Engineer: The target is a bacterial YopX domain-containing protein: MLKIKDFIFQDDWGDRRSCLMFFKADREESASWAVDIGFKPGDFEGNEISPSICINPIDTDKSDVKELVGTTFSVKTVEESEEREDSFYIYENEPLIEYRIEVLDIVEAKAHIKCNGVLILDGYAEPWIEERFEIDSWIPVIESVQDWDKLAL

The starting design is a 67-residue minibinder: MEPYIRLSYIEEMLRRNGLVSKAGELSVPEDGRVVQVRYDEEKMTVTLFVEDEDGNISEQTYPLERR

Folding the sequences together gives this model.
Amino acid sequence: MLKIKDFIFQDDWGDRRSCLMFFKADREESASWAVDIGFKPGDFEGNEISPSICINPIDTDKSDVKELVGTTFSVKTVEESEEREDSFYIYENEPLIEYRIEVLDIVEAKAHIKCNGVLILDGYAEPWIEERFEIDSWIPVIESVQDWDKLAL
Amino acid sequence: MEPYIRLSYIEEMLRRNGLVSKAGELSVPEDGRVVQVRYDEEKMTVTLFVEDEDGNISEQTYPLERR
Repeated sequence: MLKIKDFIFQDDWGDRRSCLMFFKADREESASWAVDIGFKPGDFEGNEISPSICINPIDTDKSDVKELVGTTFSVKTVEESEEREDSFYIYENEPLIEYRIEVLDIVEAKAHIKCNGVLILDGYAEPWIEERFEIDSWIPVIESVQDWDKLAL
Repeated sequence: MEPYIRLSYIEEMLRRNGLVSKAGELSVPEDGRVVQVRYDEEKMTVTLFVEDEDGNISEQTYPLERR
């Protein structure tokens, strides 16, 4: 689920947008992992919206996806978020101001992800309207071409 | 709205599994987004299921080869 203020968006378990992708190391590059999480539409502040978060690849020295359990990664500035192309969609697709992502557990090819931070709620306002967010979700793990069947059609 | 399955991640996963498209780079129309991917090892193909702005789904199939 995703919490913004007192509003809770439910996980979209039937949506194809949620996964942890693990890119195994090869002779040219180290391993990395990326997270996309989508949420069911909700009536937030009088608007029906379907939020999502996109965390671009994070390099790791781990060789197996289960070794990510207990890993944390943080971005502390909007400039770093922009350079990484990390984003949060609520009304518009915006960079994250800051976040901390944790891999709490991996069980039967699902990852328990916790992500907390600050998003841009309204980037057209002066000053920007920012809000804290909290994510606590189980998402499919995709680590090979055979795993694509886990993403529903 | 963001794409459901990012095209660059599909290409990266193929590469990390020793696969490459025989027909060049994968592409989707500007107004399309990938909603499903299917790998067929027997046929050596990958199929992208692409949803257009009207919600119609089409298939794009690429032949693969081992690198």

How does it sit?

Analyst: The binder's first helix lies against target Phe23 and Trp148, with Met13 touching both. Its Arg15 and Arg16 pair with target Asp26 and Glu29, while its second strand runs along the target's C-terminal end. Every structure and binding effect here is a computational call, not a measurement.

Engineer: Is Y4L, Q36D and Y39F an upgrade?

Analyst: No, a predicted downgrade, with no reliable pose. Binder Gln36 originally hydrogen-bonds to the backbone of target Trp148 and Leu151, and Tyr39 rests on Val145, Gln146 and Trp148. Disturbing either could matter.

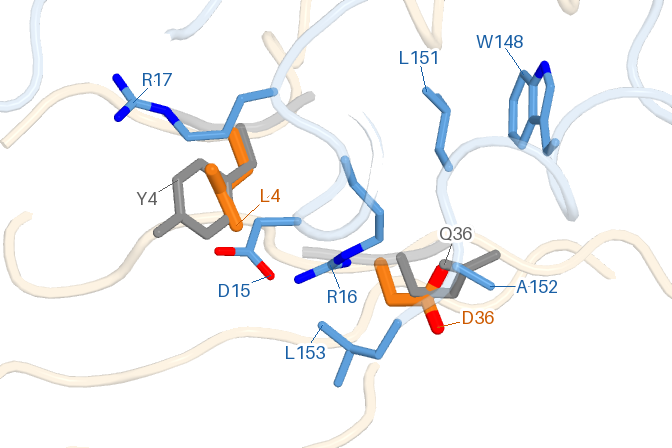
Q36D and Y4L near target Arg17, Trp148 and Leu151, with old side chains gray, new ones orange and target residues blue. Here and below, any dashes link polar atoms that lie close in one sampled model; the text follows the consensus of the predictions, so the two can differ.

Engineer: Should L14V, Y39A and E41Y bind worse than the start?

Analyst: No, about the same is predicted. Binder positions 14 and 39 lose target Trp148 but touch Val145. Binder Tyr41 meets Gln146 and Arg38 pairs with Asp149, perhaps compensating. The start remains the current lead.

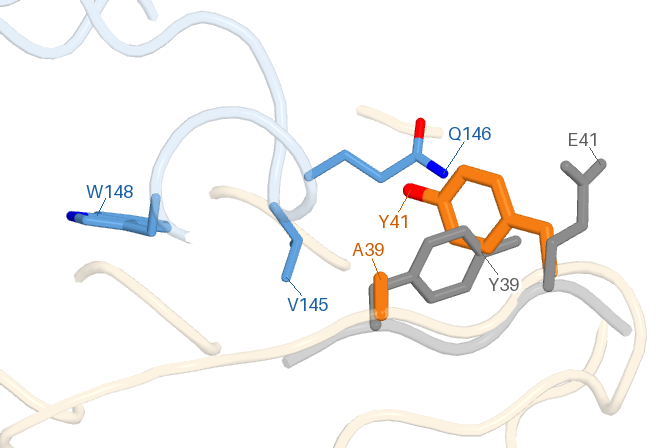
Y39A and E41Y beside target Val145, Gln146 and Trp148.

Engineer: Would R6Q and L14I compromise the hold?

Analyst: Unlikely; the modelled hold stays level, so neither is kept. Binder Ile14 still meets target Trp148. Gln6 gives up arginine's salt bridge to target Asp36, suggesting that pairing is dispensable.

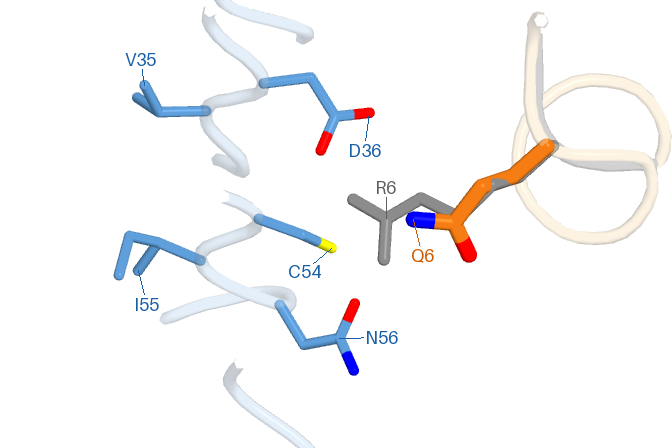
R6Q near target Asp36, Cys54 and Asn56.

Engineer: If the binder acquires M1S and P3V, which way does binding move?

Analyst: Upward in the prediction, making this the current lead. Neither position had a steady contact. Now binder Ser1 makes a backbone hydrogen bond to target Arg16, and Val3 lies against Arg17 and Asp36, plausibly anchoring a loose end.

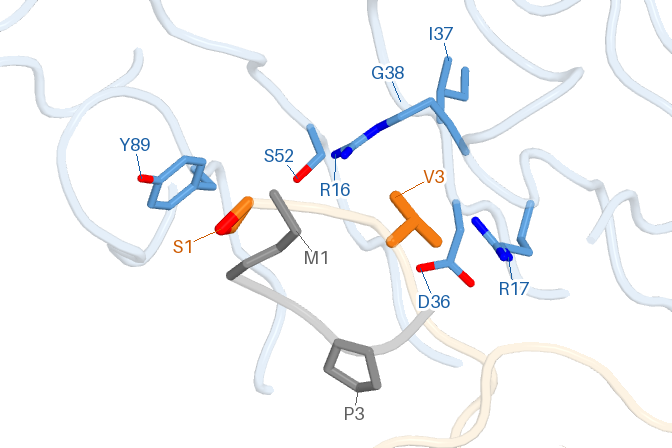
M1S and P3V near target Arg16, Arg17 and Asp36.

Engineer: Do R15K and R16V improve or worsen binding?

Analyst: They improve predicted binding, and both carry forward. Binder Lys15 keeps salt bridges to target Asp26 and Glu28. Val16 still touches Lys24 but loses arginine's hydrogen bonds and salt bridge. Removing positive charge beside that lysine may help, as may a new backbone bond from binder Val3 to target Arg17.

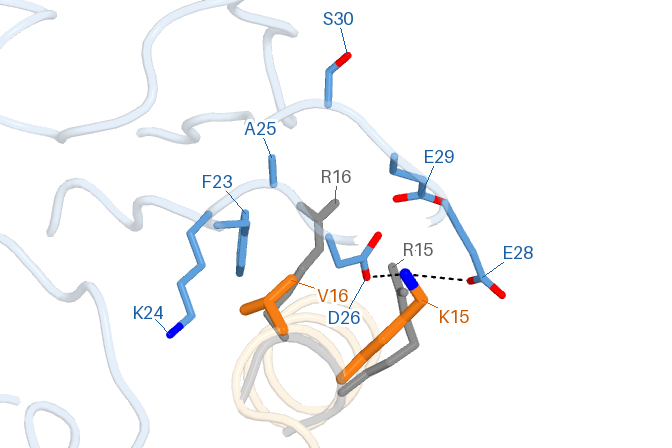
R16V and R15K beside target Lys24, Asp26 and Glu28.

Engineer: Is E2R, Y9H and V37A an upgrade over the current lead?

Analyst: No, a predicted sideways move, so the lead stands. Binder position 2 loses its salt bridge to target Arg17. The smaller His9 retains Phe23, Asn56 and Pro57, and Ala37 still reaches Trp148.

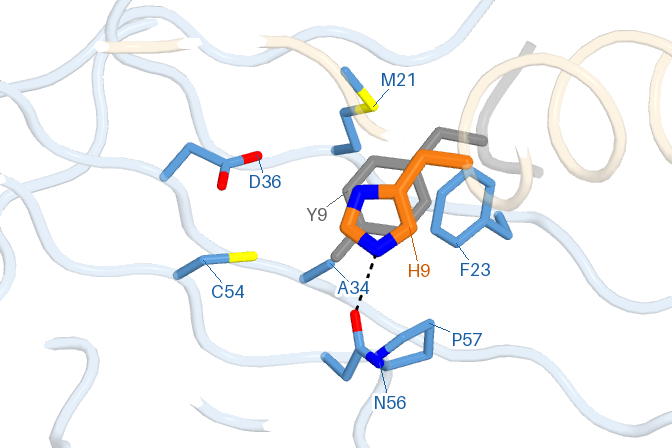
Y9H near target Phe23, Asn56 and Pro57.

Engineer: Should we expect I5E and V16E to bind worse?

Analyst: Yes, far worse, with no dependable pose. Binder Ile5 was against target Arg17 and Leu151, and Val16 against Lys24. Glutamates could disrupt that packing, and target Asp26 might repel Glu16.

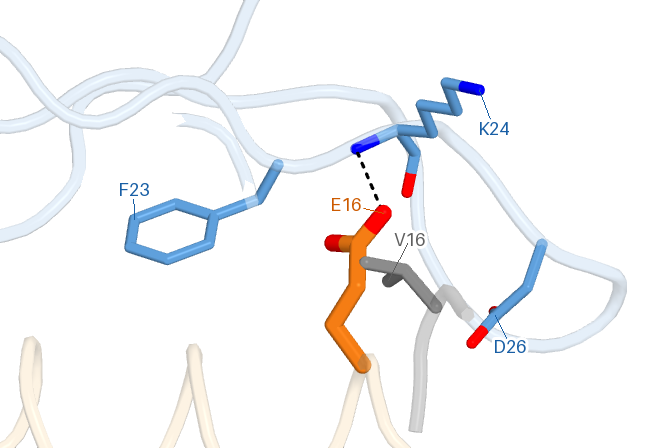
V16E beside target Phe23, Lys24 and Asp26.

Engineer: Would R6K, Y9N and R33Q weaken the grip?

Analyst: Unlikely; it is predicted to tighten, and this becomes the current lead. Binder Lys6 trades the salt bridge with target Asp36 for a hydrogen bond to Asn56. Asn9 keeps only Met21 and Phe23 of tyrosine's partners, and position 33 stays out of contact. The contacts don't readily explain the gain.

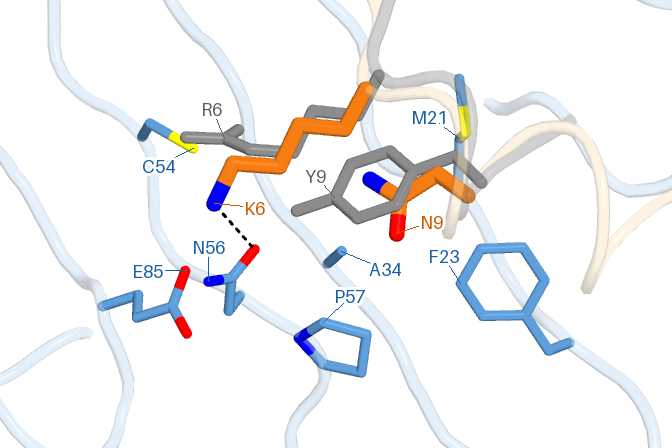
Y9N and R6K near target Met21, Phe23, Cys54 and Asn56.

Engineer: Suppose we add E2L, L14R and Q36H. Where does binding go?

Analyst: Sharply downward in the prediction, with no trustworthy pose. Binder Leu14 was against target Trp148, and Gln36 against Leu153. A charge at that greasy tryptophan contact is a plausible cause, though not an isolated one.

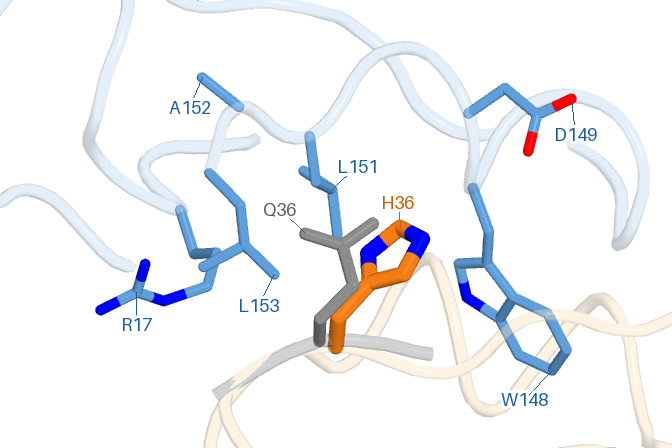
Q36H, laid onto the earlier design's pose, near target Trp148 and Leu153.

Engineer: Do S1Y, E2D and V37M help or hurt?

Analyst: They hurt predicted binding. Binder Asp2 gains a salt bridge to target Arg16, while Tyr1 only grazes the target. Met37 keeps target Trp148, but binder Leu14 and Tyr39 lose it, perhaps crowded out by the longer side chain.

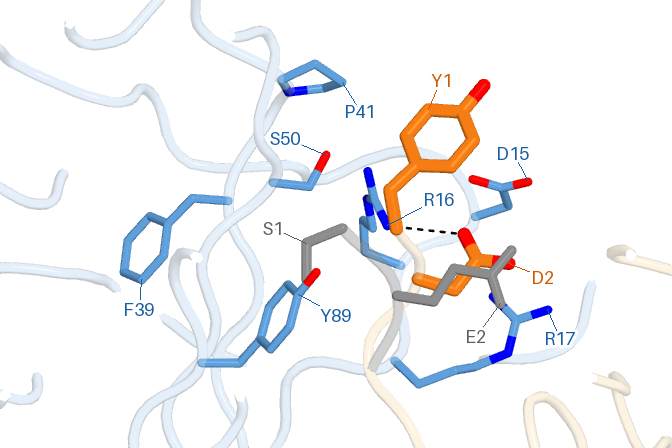
S1Y and E2D near target Arg16 and Ser50.

Engineer: Is E12I, N17L and V35Y a step up?

Analyst: No, a large predicted step down, without a credible pose. In the current lead, binder Glu12 touches target Phe23, Asn17 touches Ser144 and Val145, and Val35 touches Arg17. Any relief of Glu12's repulsion with target Glu29 seems insufficient.

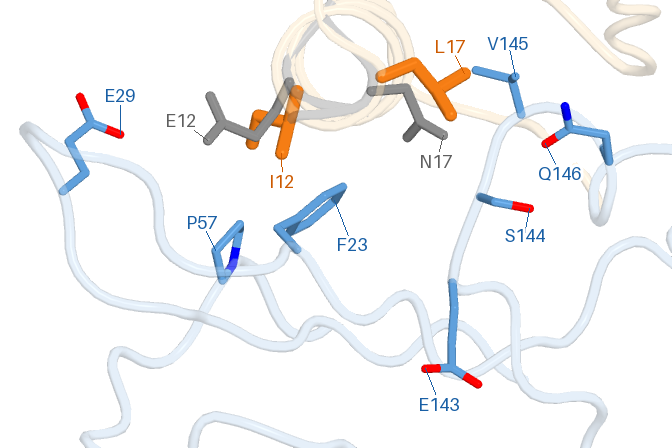
E12I and N17L, laid onto the earlier design's pose, near target Phe23, Glu29 and Val145.

Engineer: Should S1L, Q36V and V37G bind worse than the current lead?

Analyst: Yes, far worse by prediction. Binder Leu1 moves to target Ala152, Val36 loses Leu153, and Gly37 hardly reaches Trp148. Binder Val3 also loses its backbone bond to target Arg17. Since alanine at 37 was tolerated, having no side chain there may go too far.

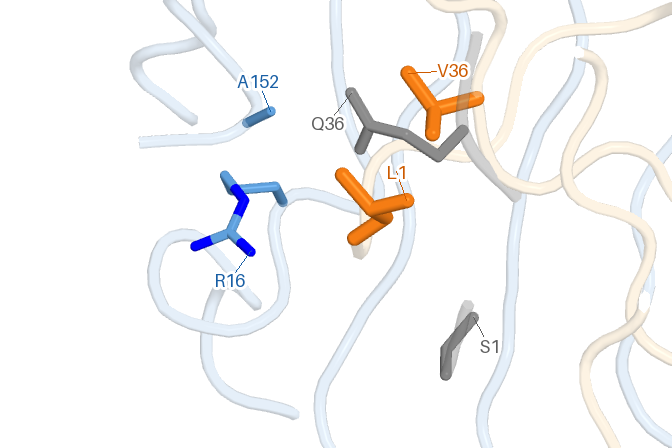
S1L and Q36V, with the old binder laid onto the new pose, near target Arg16 and Ala152.

Engineer: Would S27E, G32S and Q36G compromise the hold?

Analyst: Unlikely; the modelled hold tightens, giving a new current lead. Binder positions 27 and 32 make no steady contact, and Gly36 only brushes target Leu153. However, binder Arg38 now hydrogen-bonds to target Trp148's backbone and meets Asp149, while Ile5 regains Leu151. Glycine may let the strand settle closer.

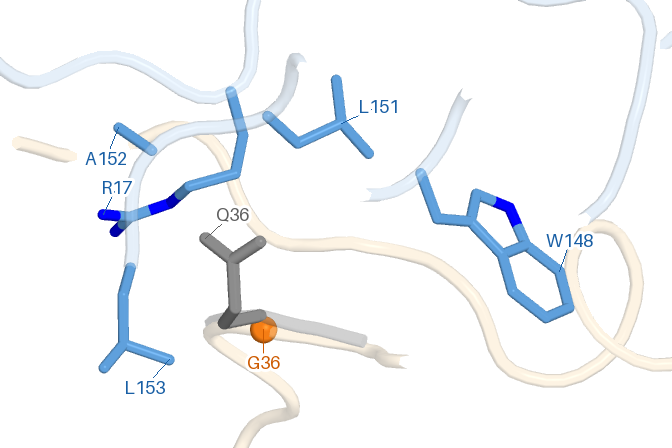
Q36G near target Trp148, Leu151 and Leu153.

Engineer: With M13L, K15R and N17L, which direction would binding take?

Analyst: Steeply downward, as modelled. Binder Leu13 keeps methionine's partners and Arg15 still pairs with target acids. But Leu17 shifts from target Val145 to Ser144 and Gln146, binder Leu19 loses Val145, and Leu14 leaves Trp148. The helix may be seated less well.

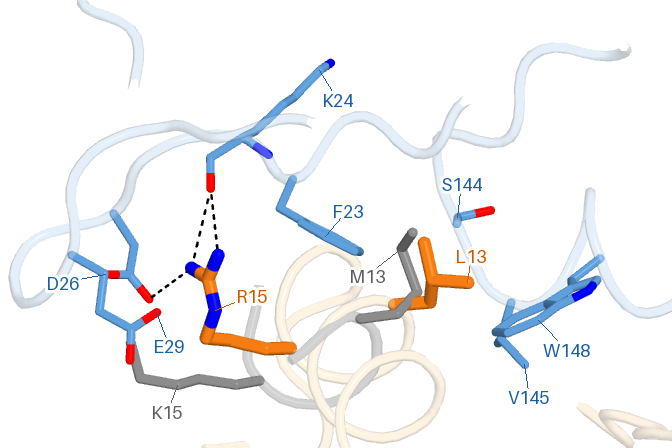
M13L and K15R near target Phe23, Asp26, Glu29 and Trp148.

Engineer: Do V3M, N17D and Y39H improve or worsen binding?

Analyst: They greatly worsen predicted binding. Binder Met3 touches more of the target but loses the backbone bond to Arg17. Asp17 only skims target Val145, and both His39 and Leu14 lose Trp148. Any of these losses could contribute.

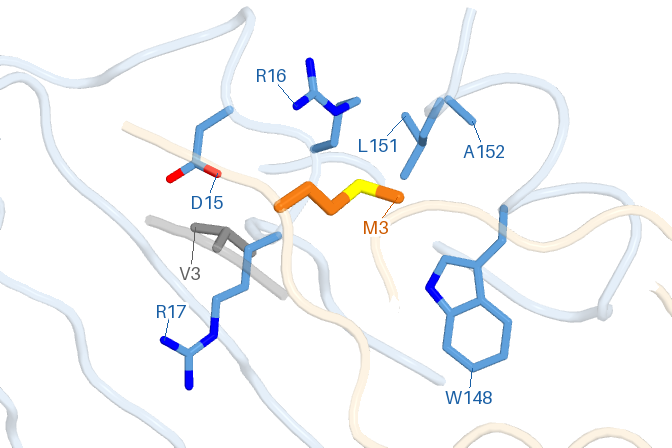
V3M, with the old binder laid onto the new pose, near target Arg16, Arg17 and Leu151.

Engineer: Is E2D with M13F an upgrade?

Analyst: No, a large predicted downgrade, with no convincing pose. Binder Glu2 was against target Tyr89, and Met13 among Phe23, Ile142 through Val145, and Trp148. A rigid ring may not fit there, although E2D also appeared in an earlier weaker design.

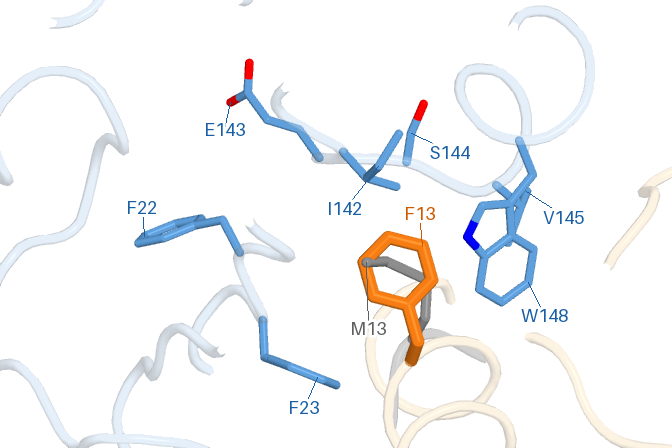
M13F among target Phe23, Ile142, Val145 and Trp148.

Engineer: Which design comes out best?

Analyst: The one carrying M1S, P3V, R6K, Y9N, R15K, R16V, S27E, G32S, R33Q and Q36G. It has a confident modelled interface and is predicted to bind far better than the start: SEVYIKLSNIEEMLKVNGLVSKAGELEVPEDSQVVGVRYDEEKMTVTLFVEDEDGNISEQTYPLERR

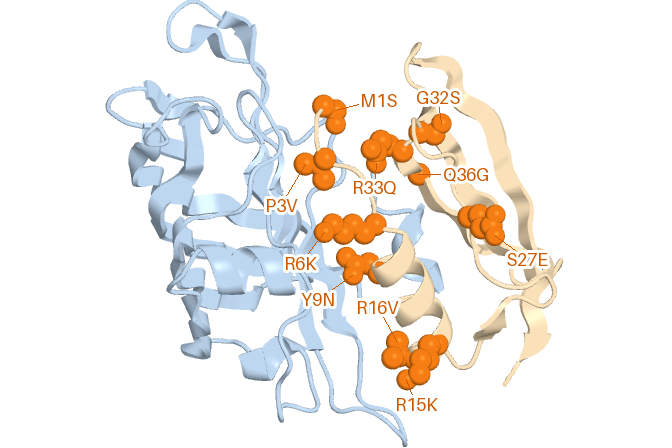
The final complex, with the target pale blue, the binder pale orange and changed side chains as orange spheres.

Engineer: What does this target want from a binder?

Analyst: The predictions favor a hydrophobic core: flexible binder Met13 between target Phe23 and Trp148, with Ile10, Leu14, Val37 and Tyr39 around that tryptophan, and Asn17 and Leu19 on Val145. At the edges they favor binder Val3 against target Arg17, Ile5 against Leu151, Lys6 at Asn56, a positive residue at 15 facing Asp26 and Glu28, and Val16 beside Lys24. A small Asn9 suffices, and Gly36 accompanies Arg38 reaching target Asp149.

They argue against replacing binder Met13 or Asn17, adding charge at 5 or 14, placing an acid at 16, or using glycine or methionine at 37. Because every design combines changes, these preferences remain inferences about individual positions.